# Side-chain replacements in a minibinder against a pyridoxamine 5'-phosphate oxidase domain protein

The target is a pyridoxamine 5'-phosphate oxidase N-terminal domain-containing protein from Actinomycetes, and the binder is a 63-residue minibinder. All structures and outcomes here are computed predictions, with no measurement behind them.

Target sequence: MTPQELSVLADETYVSLTTFRKSGDAVRTAVWIVADGDRLLVTTAPTSGKVKRLGHTTRVELTPCDMRGTLTEGAATVSATATVLSDDETLAAMDAALTRKYGAKYTAIRLAQKVRGTAGQSVAVEVRG

Starting design: QRVTAADVRLVARAFRDDPDALAAFVRFYRERRGEEPGGFSLEEARAEMRRVIRRFIRAVLAQ

Structure prediction before any mutation:
Amino acid sequence: MTPQELSVLADETYVSLTTFRKSGDAVRTAVWIVADGDRLLVTTAPTSGKVKRLGHTTRVELTPCDMRGTLTEGAATVSATATVLSDDETLAAMDAALTRKYGAKYTAIRLAQKVRGTAGQSVAVEVRG
Amino acid sequence: QRVTAADVRLVARAFRDDPDALAAFVRFYRERRGEEPGGFSLEEARAEMRRVIRRFIRAVLAQ
Repeated sequence: MTPQELSVLADETYVSLTTFRKSGDAVRTAVWIVADGDRLLVTTAPTSGKVKRLGHTTRVELTPCDMRGTLTEGAATVSATATVLSDDETLAAMDAALTRKYGAKYTAIRLAQKVRGTAGQSVAVEVRG
Repeated sequence: QRVTAADVRLVARAFRDDPDALAAFVRFYRERRGEEPGGFSLEEARAEMRRVIRRFIRAVLAQ
């Protein structure tokens, strides 16, 4: 993933994140995404399918998409490496970046998580070239 | 962990007539329940949002 590719992906409201099963089967999920320096960050639950699949392979693909996960016509697919991080510094950086990019939408989601009693249960998917 | 009427209004305003916010909310909500995010319609997303708003209101009334 080049700096130009990172910048393009970071400007998208949604990106289709492709992760892979042990079988090699691709699984695509529409995600919110943010830049943090030379990396991209995706918030997810530690129990998510994304995290499980990243346990066997760090290979990912990213393609701009709409809110439904429909790939943007003519958009390039970017190959990258992803790592699951849960350290306080990364989670704080991700929270700040999500707040800057998505604003009240992200704030409302965090509040909904507090009502469920799961507000502190997030990990970061770090994406690098 | 106290939920207020202002919290309910914030959530309702953030997601009213904003399909991107609704889609994100539904995915985050289902993911935290241990469900794989599948395809969904805006109608289904609005139904999920109404259920969550009702839960917020019940939480406020129970305090």

The starting design sets three helices against the target helix that runs from A104 to R116. Binder helix 1 meets target A108, I109 and L111, while helix 3 lies near target L111, A112, V115 and R116. Helix 2 also reaches across to target Y14, W32, K50 and M67. Each variant is built on the current lead, initially this design, and compared with it.

1. A21D underperforms the starting design in silico and is dropped. Binder A21, in helix 2, rests against target K105, and the aspartate variant cannot be placed reliably on the target. Although its charge complements lysine, aspartate may lack the room or the access to water that it needs here.

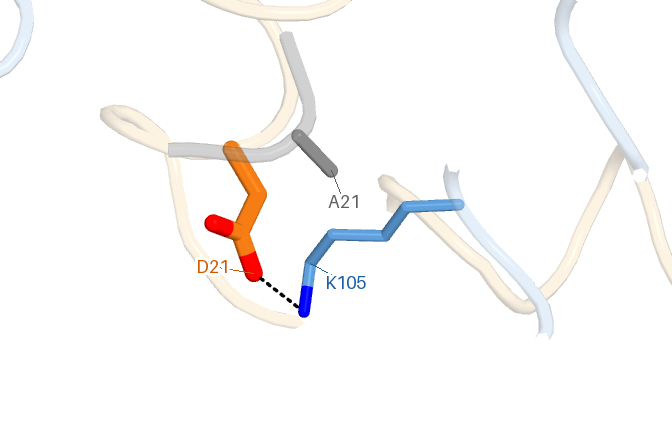
Binder A21D beside target K105, with the old side chain in gray, the new one in orange and target residues in blue. In every panel, a dashed line is a polar contact in that particular model; the text counts only contacts that most of the models share.

2. A14V outperforms the starting design and becomes the current lead. The alanine in helix 1 only grazes target A104 and A108, whereas valine settles against both and against K105, probably filling a small gap. Elsewhere, binder R32 gains hydrogen bonds to the backbone of target T118 and G120.

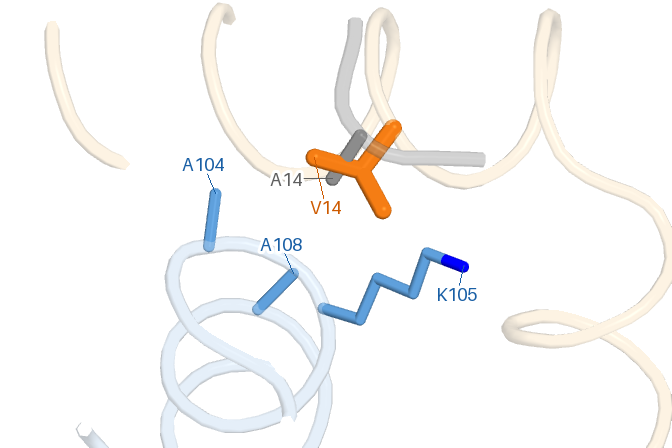
Binder A14V with target A104, K105 and A108.

3. With R55E, the design outperforms the current lead, and the replacement is carried forward. The arginine in helix 3 holds a positive charge beside target R116. Glutamate keeps the contact and forms a salt bridge, so the gain likely comes from turning repulsion into attraction.

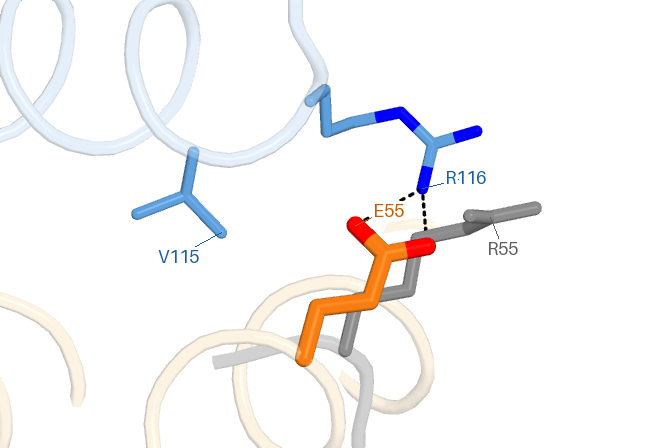
Binder R55E with target V115 and R116.

4. F40E underperforms by a wide margin. Binder F40 sits in a loop and only brushes target R68, yet the glutamate variant has no dependable predicted binding mode. So light a contact does not explain the loss, though the ring may help support the binder's own fold.

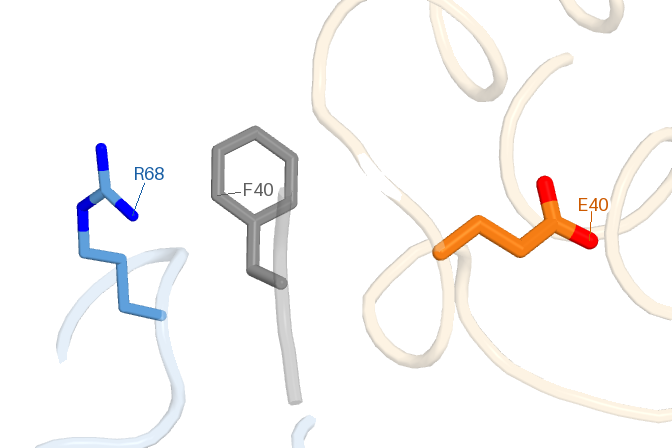
Binder F40E near target R68, with the variant laid onto the earlier design's pose.

5. F15R falls far below the current lead in silico. From helix 1, the phenylalanine covers target A108, I109 and A112, and with arginine no convincing complex emerges. A charged group is probably too costly to bury against this hydrophobic patch.

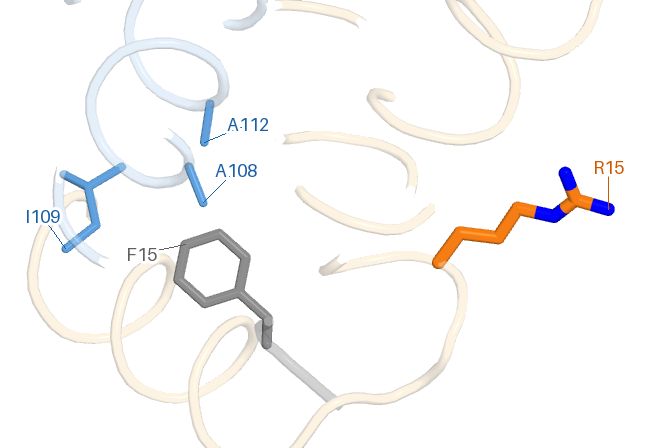
Binder F15R, superimposed on the earlier pose, with target A108, I109 and A112.

6. D18Y underperforms heavily. Binder D18, in the loop before helix 2, lies against target K105 and forms a salt bridge with it. Tyrosine leaves the binder's placement uncertain, which could reflect the lost charge, the added bulk or a disturbed loop.

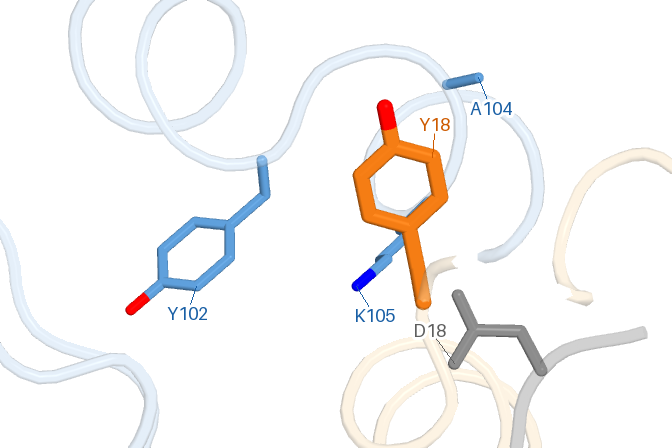
Binder D18Y, overlaid on the earlier pose, with target Y102, A104 and K105.

7. Y29E strongly outperforms the current lead and joins A14V/R55E. The tyrosine in helix 2 hydrogen-bonds to target R116 and touches T118, while glutamate makes a salt bridge with R116. Binder E36 also pairs with target R21, although binder R32 loses its hydrogen bonds to target G120 and S122. Further negative charge around R116 is a plausible source of the gain.

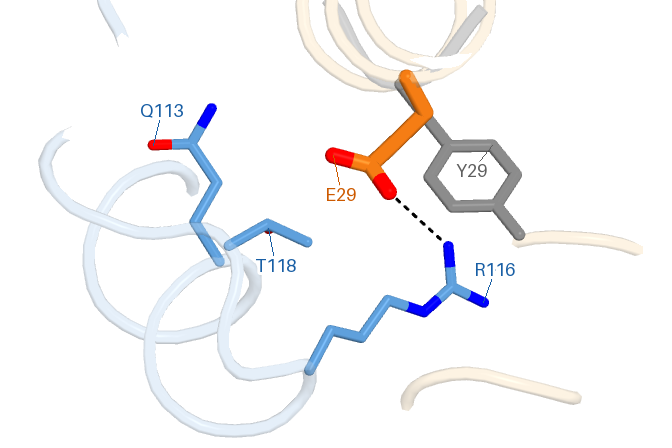
Binder Y29E with target Q113, R116 and T118.

8. The F56M variant outperforms in silico, making A14V/Y29E/R55E/F56M the current lead. Phenylalanine in helix 3 contacts target L111, A112 and V115. Methionine keeps only V115, but binder V52 now meets target R116. The flexible side chain may let the helix settle more comfortably.

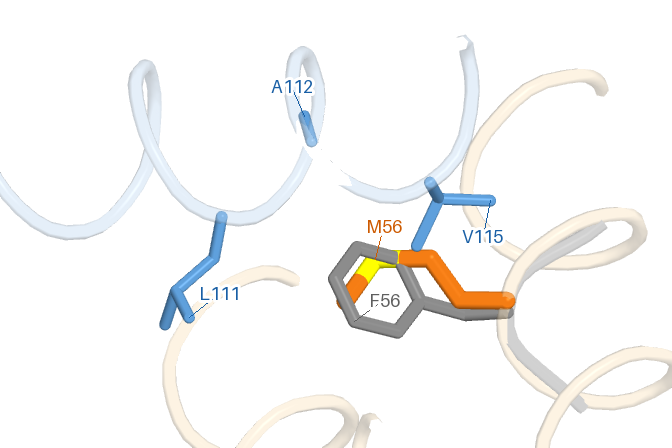
Binder F56M with target L111, A112 and V115.

9. Q1M performs about as well as the current lead and is not kept. The binder's first residue goes from skimming target K114 to lying against K114 and V115. Contacts made by a chain end, which is often mobile, may be worth little.

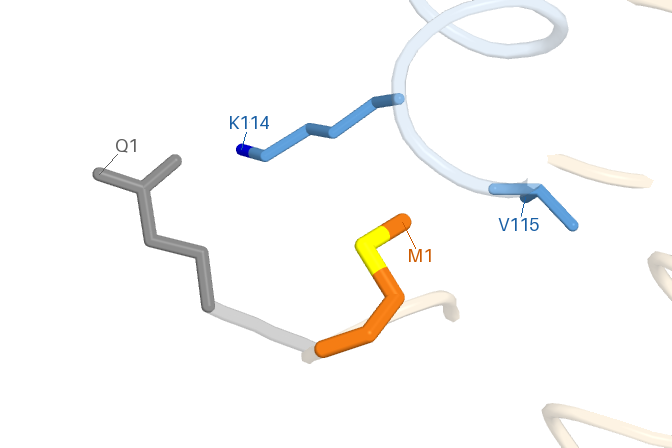
Binder Q1M with target K114 and V115, the old binder laid onto the new pose.

10. F25L underperforms the current lead. The ring in helix 2 sits against target I109 and A112, which leucine scarcely reaches, and binder F15 also loses touch with A112. Being hydrophobic seems insufficient here without the size to fill the space.

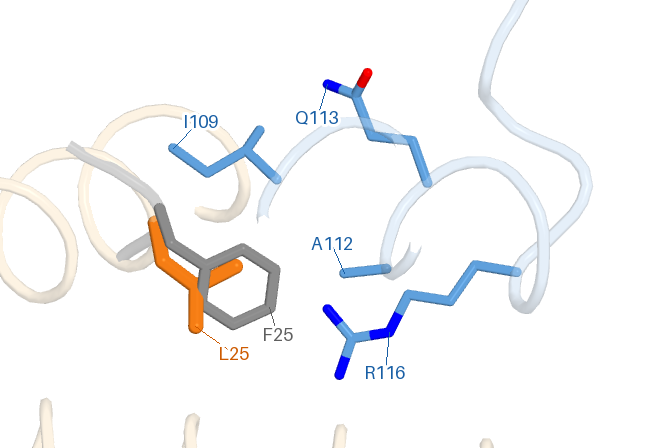
Binder F25L with target I109, A112, Q113 and R116.

11. F28I leaves performance essentially unchanged, so phenylalanine stays. Its contacts from helix 2 to target T43 and I109 become marginal with isoleucine. Meanwhile, binder A21 reaches target W32 and binder R32 reaches target A45, which may compensate.

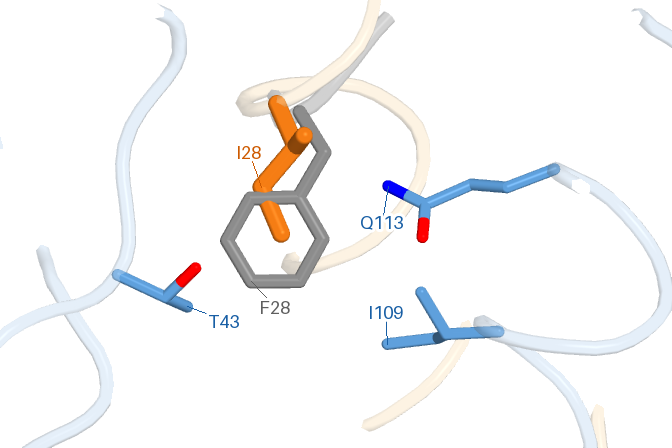
Binder F28I with target T43, I109 and Q113.

12. The replacement R51W underperforms in silico. Arginine in helix 3 hardly meets target R116, and tryptophan leans directly on it. However, binder V3, R27 and F40 lose contact with target V115, A30 and R68, respectively. The large ring may gain its local contact by nudging the rest of the binder aside.

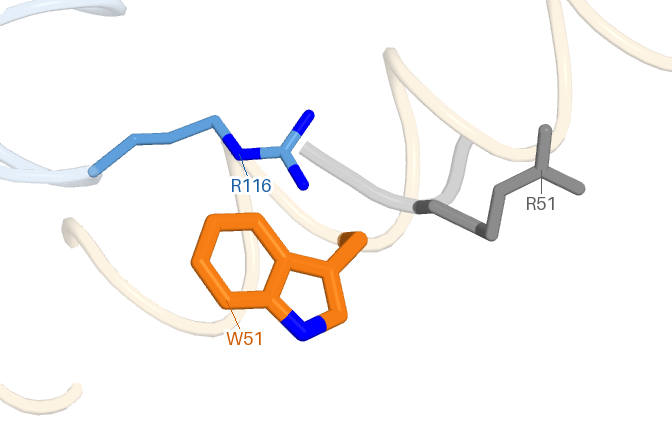
Binder R51W with target R116.

13. R2E comes out level with the current lead and is set aside. Either side chain, near the binder's N terminus, makes only glancing contact with target K114. No salt bridge forms, which may be why reversing the charge matters so little.

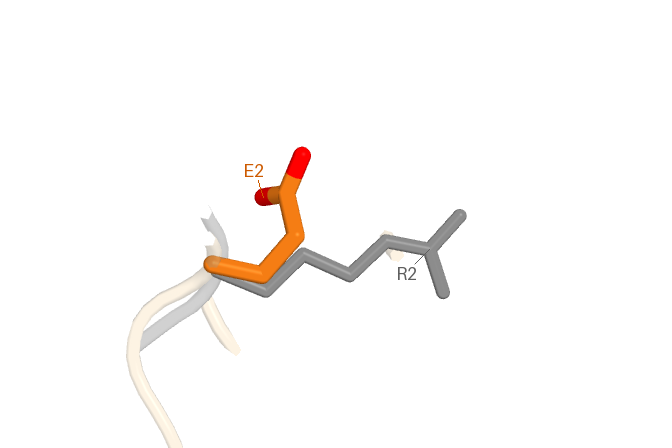
Binder R2E, with no target residue close enough to be drawn.

14. A24L underperforms the current lead. Alanine in helix 2 touches target W32 and makes a backbone hydrogen bond to target Y14. Leucine adds contact with target I109 but loses that bond, suggesting that a small residue allows a closer approach.

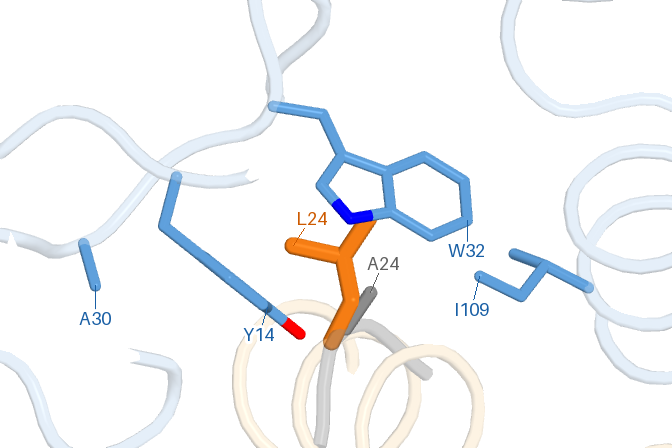
Binder A24L with target Y14, A30, W32 and I109.

15. With E55G, the design underperforms. Glycine gives up the salt bridge and packing with target R116, leaving a faint contact with V115, and binder R51 now brings its positive charge near R116. This supports the value of an acid at position 55, though glycine may also weaken helix 3.

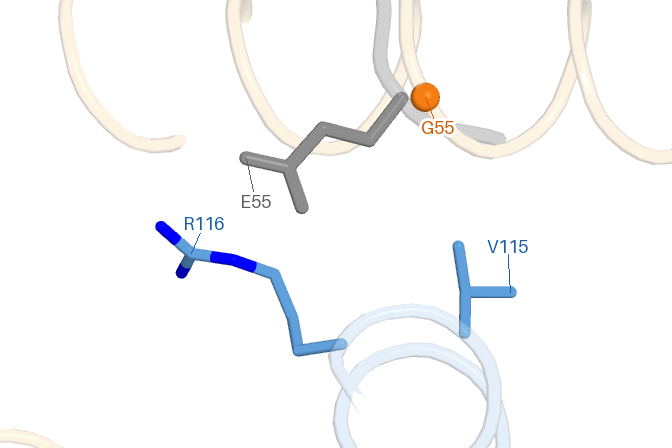
Binder E55G with target V115 and R116.

16. R27V roughly matches the current lead and is not adopted. Arginine in helix 2 contacts target A30 and hydrogen-bonds to the backbone of M67, while valine just grazes A30. These interactions appear dispensable, or are offset by a new contact between binder A23 and target M67.

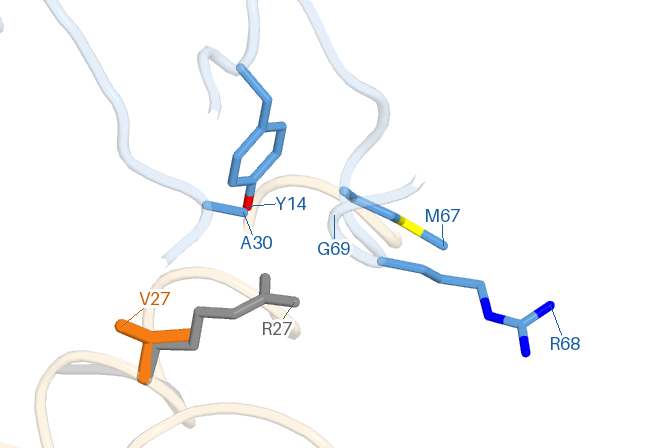
Binder R27V with target Y14, A30, M67, R68 and G69.

17. V14L underperforms in silico. Leucine retains valine's contacts with target A104 and A108 but loses K105. The gap that valine seems to fill may be too shallow for a longer side chain.

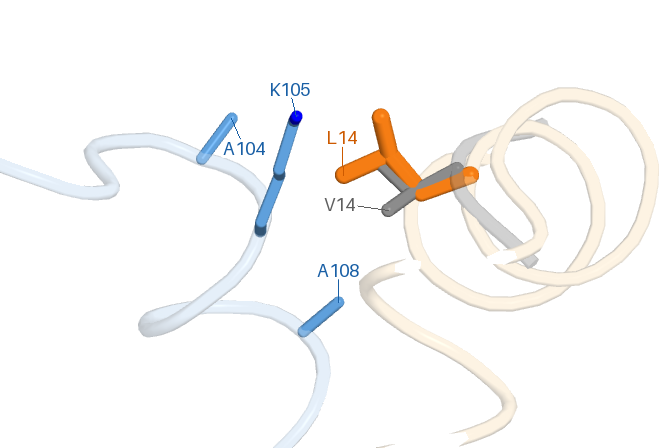
Binder V14L with target A104, K105 and A108.

18. E36R performs on a par with the current lead, which keeps its glutamate. This binder loop residue forms salt bridges with target R21 and R53, whereas arginine finds no lasting partner. The bridges apparently add little, perhaps because water competes for the charges.

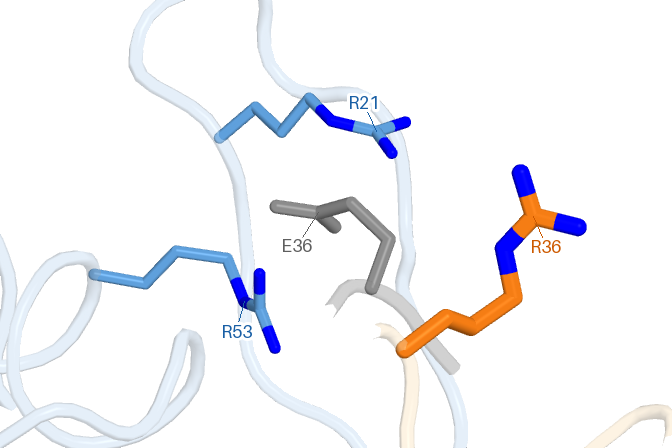
Binder E36R with target R21 and R53.

19. V14M underperforms the current lead. Methionine touches target A104, K105 and A108 just as valine does. Binder D20 loses contact with target M67, but that also happens in variants with no penalty, so the contacts do not explain the result. Valine's compact shape may simply fit better than alanine, leucine or methionine.

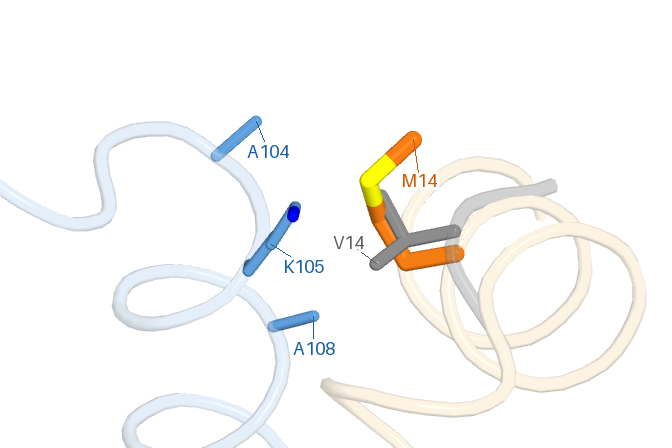
Binder V14M with target A104, K105 and A108.

The best design overall is A14V/Y29E/R55E/F56M, which far outperforms the starting design in silico and has a confidently predicted interface.

Final design: QRVTAADVRLVARVFRDDPDALAAFVRFERERRGEEPGGFSLEEARAEMRRVIREMIRAVLAQ

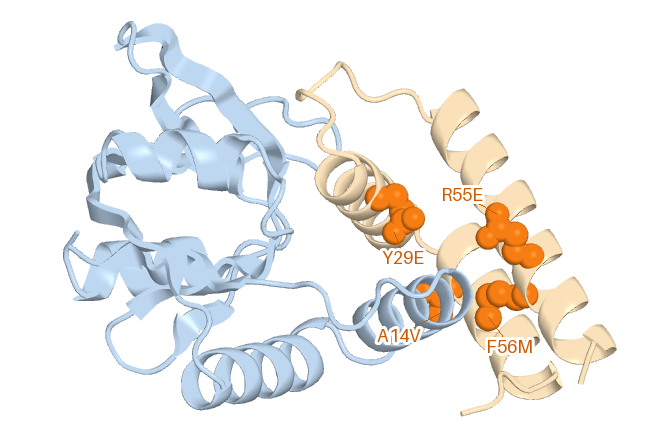
The whole final complex, with the target in pale blue, the binder in pale orange and the side chains that differ from the start as orange spheres.

The predictions favor a binder that covers the hydrophobic face of the target's A104 to R116 helix and offers acids to the basic residues at its ends. Binder E29 and E55 pair with target R116, and binder D18 pairs with target K105. Between them, binder F15 and F25 cover target I109 and A112. Size matters nearby on the binder, where the preferred residues are valine at 14, methionine at 56 and alanine at 21 and 24.

The predictions disfavor arginine at binder positions 15 and 55, an acid at 21 or in place of F40, and loss of the acid at 18 or 55. They also argue against extra bulk at 24 or 51, side chains longer than valine at 14, and shrinking F25. Binder positions 1, 2, 27, 28 and 36 tolerate the replacements tried, so predicted binding appears to depend most on snug packing along the target helix and complementary charge at its K105 and R116.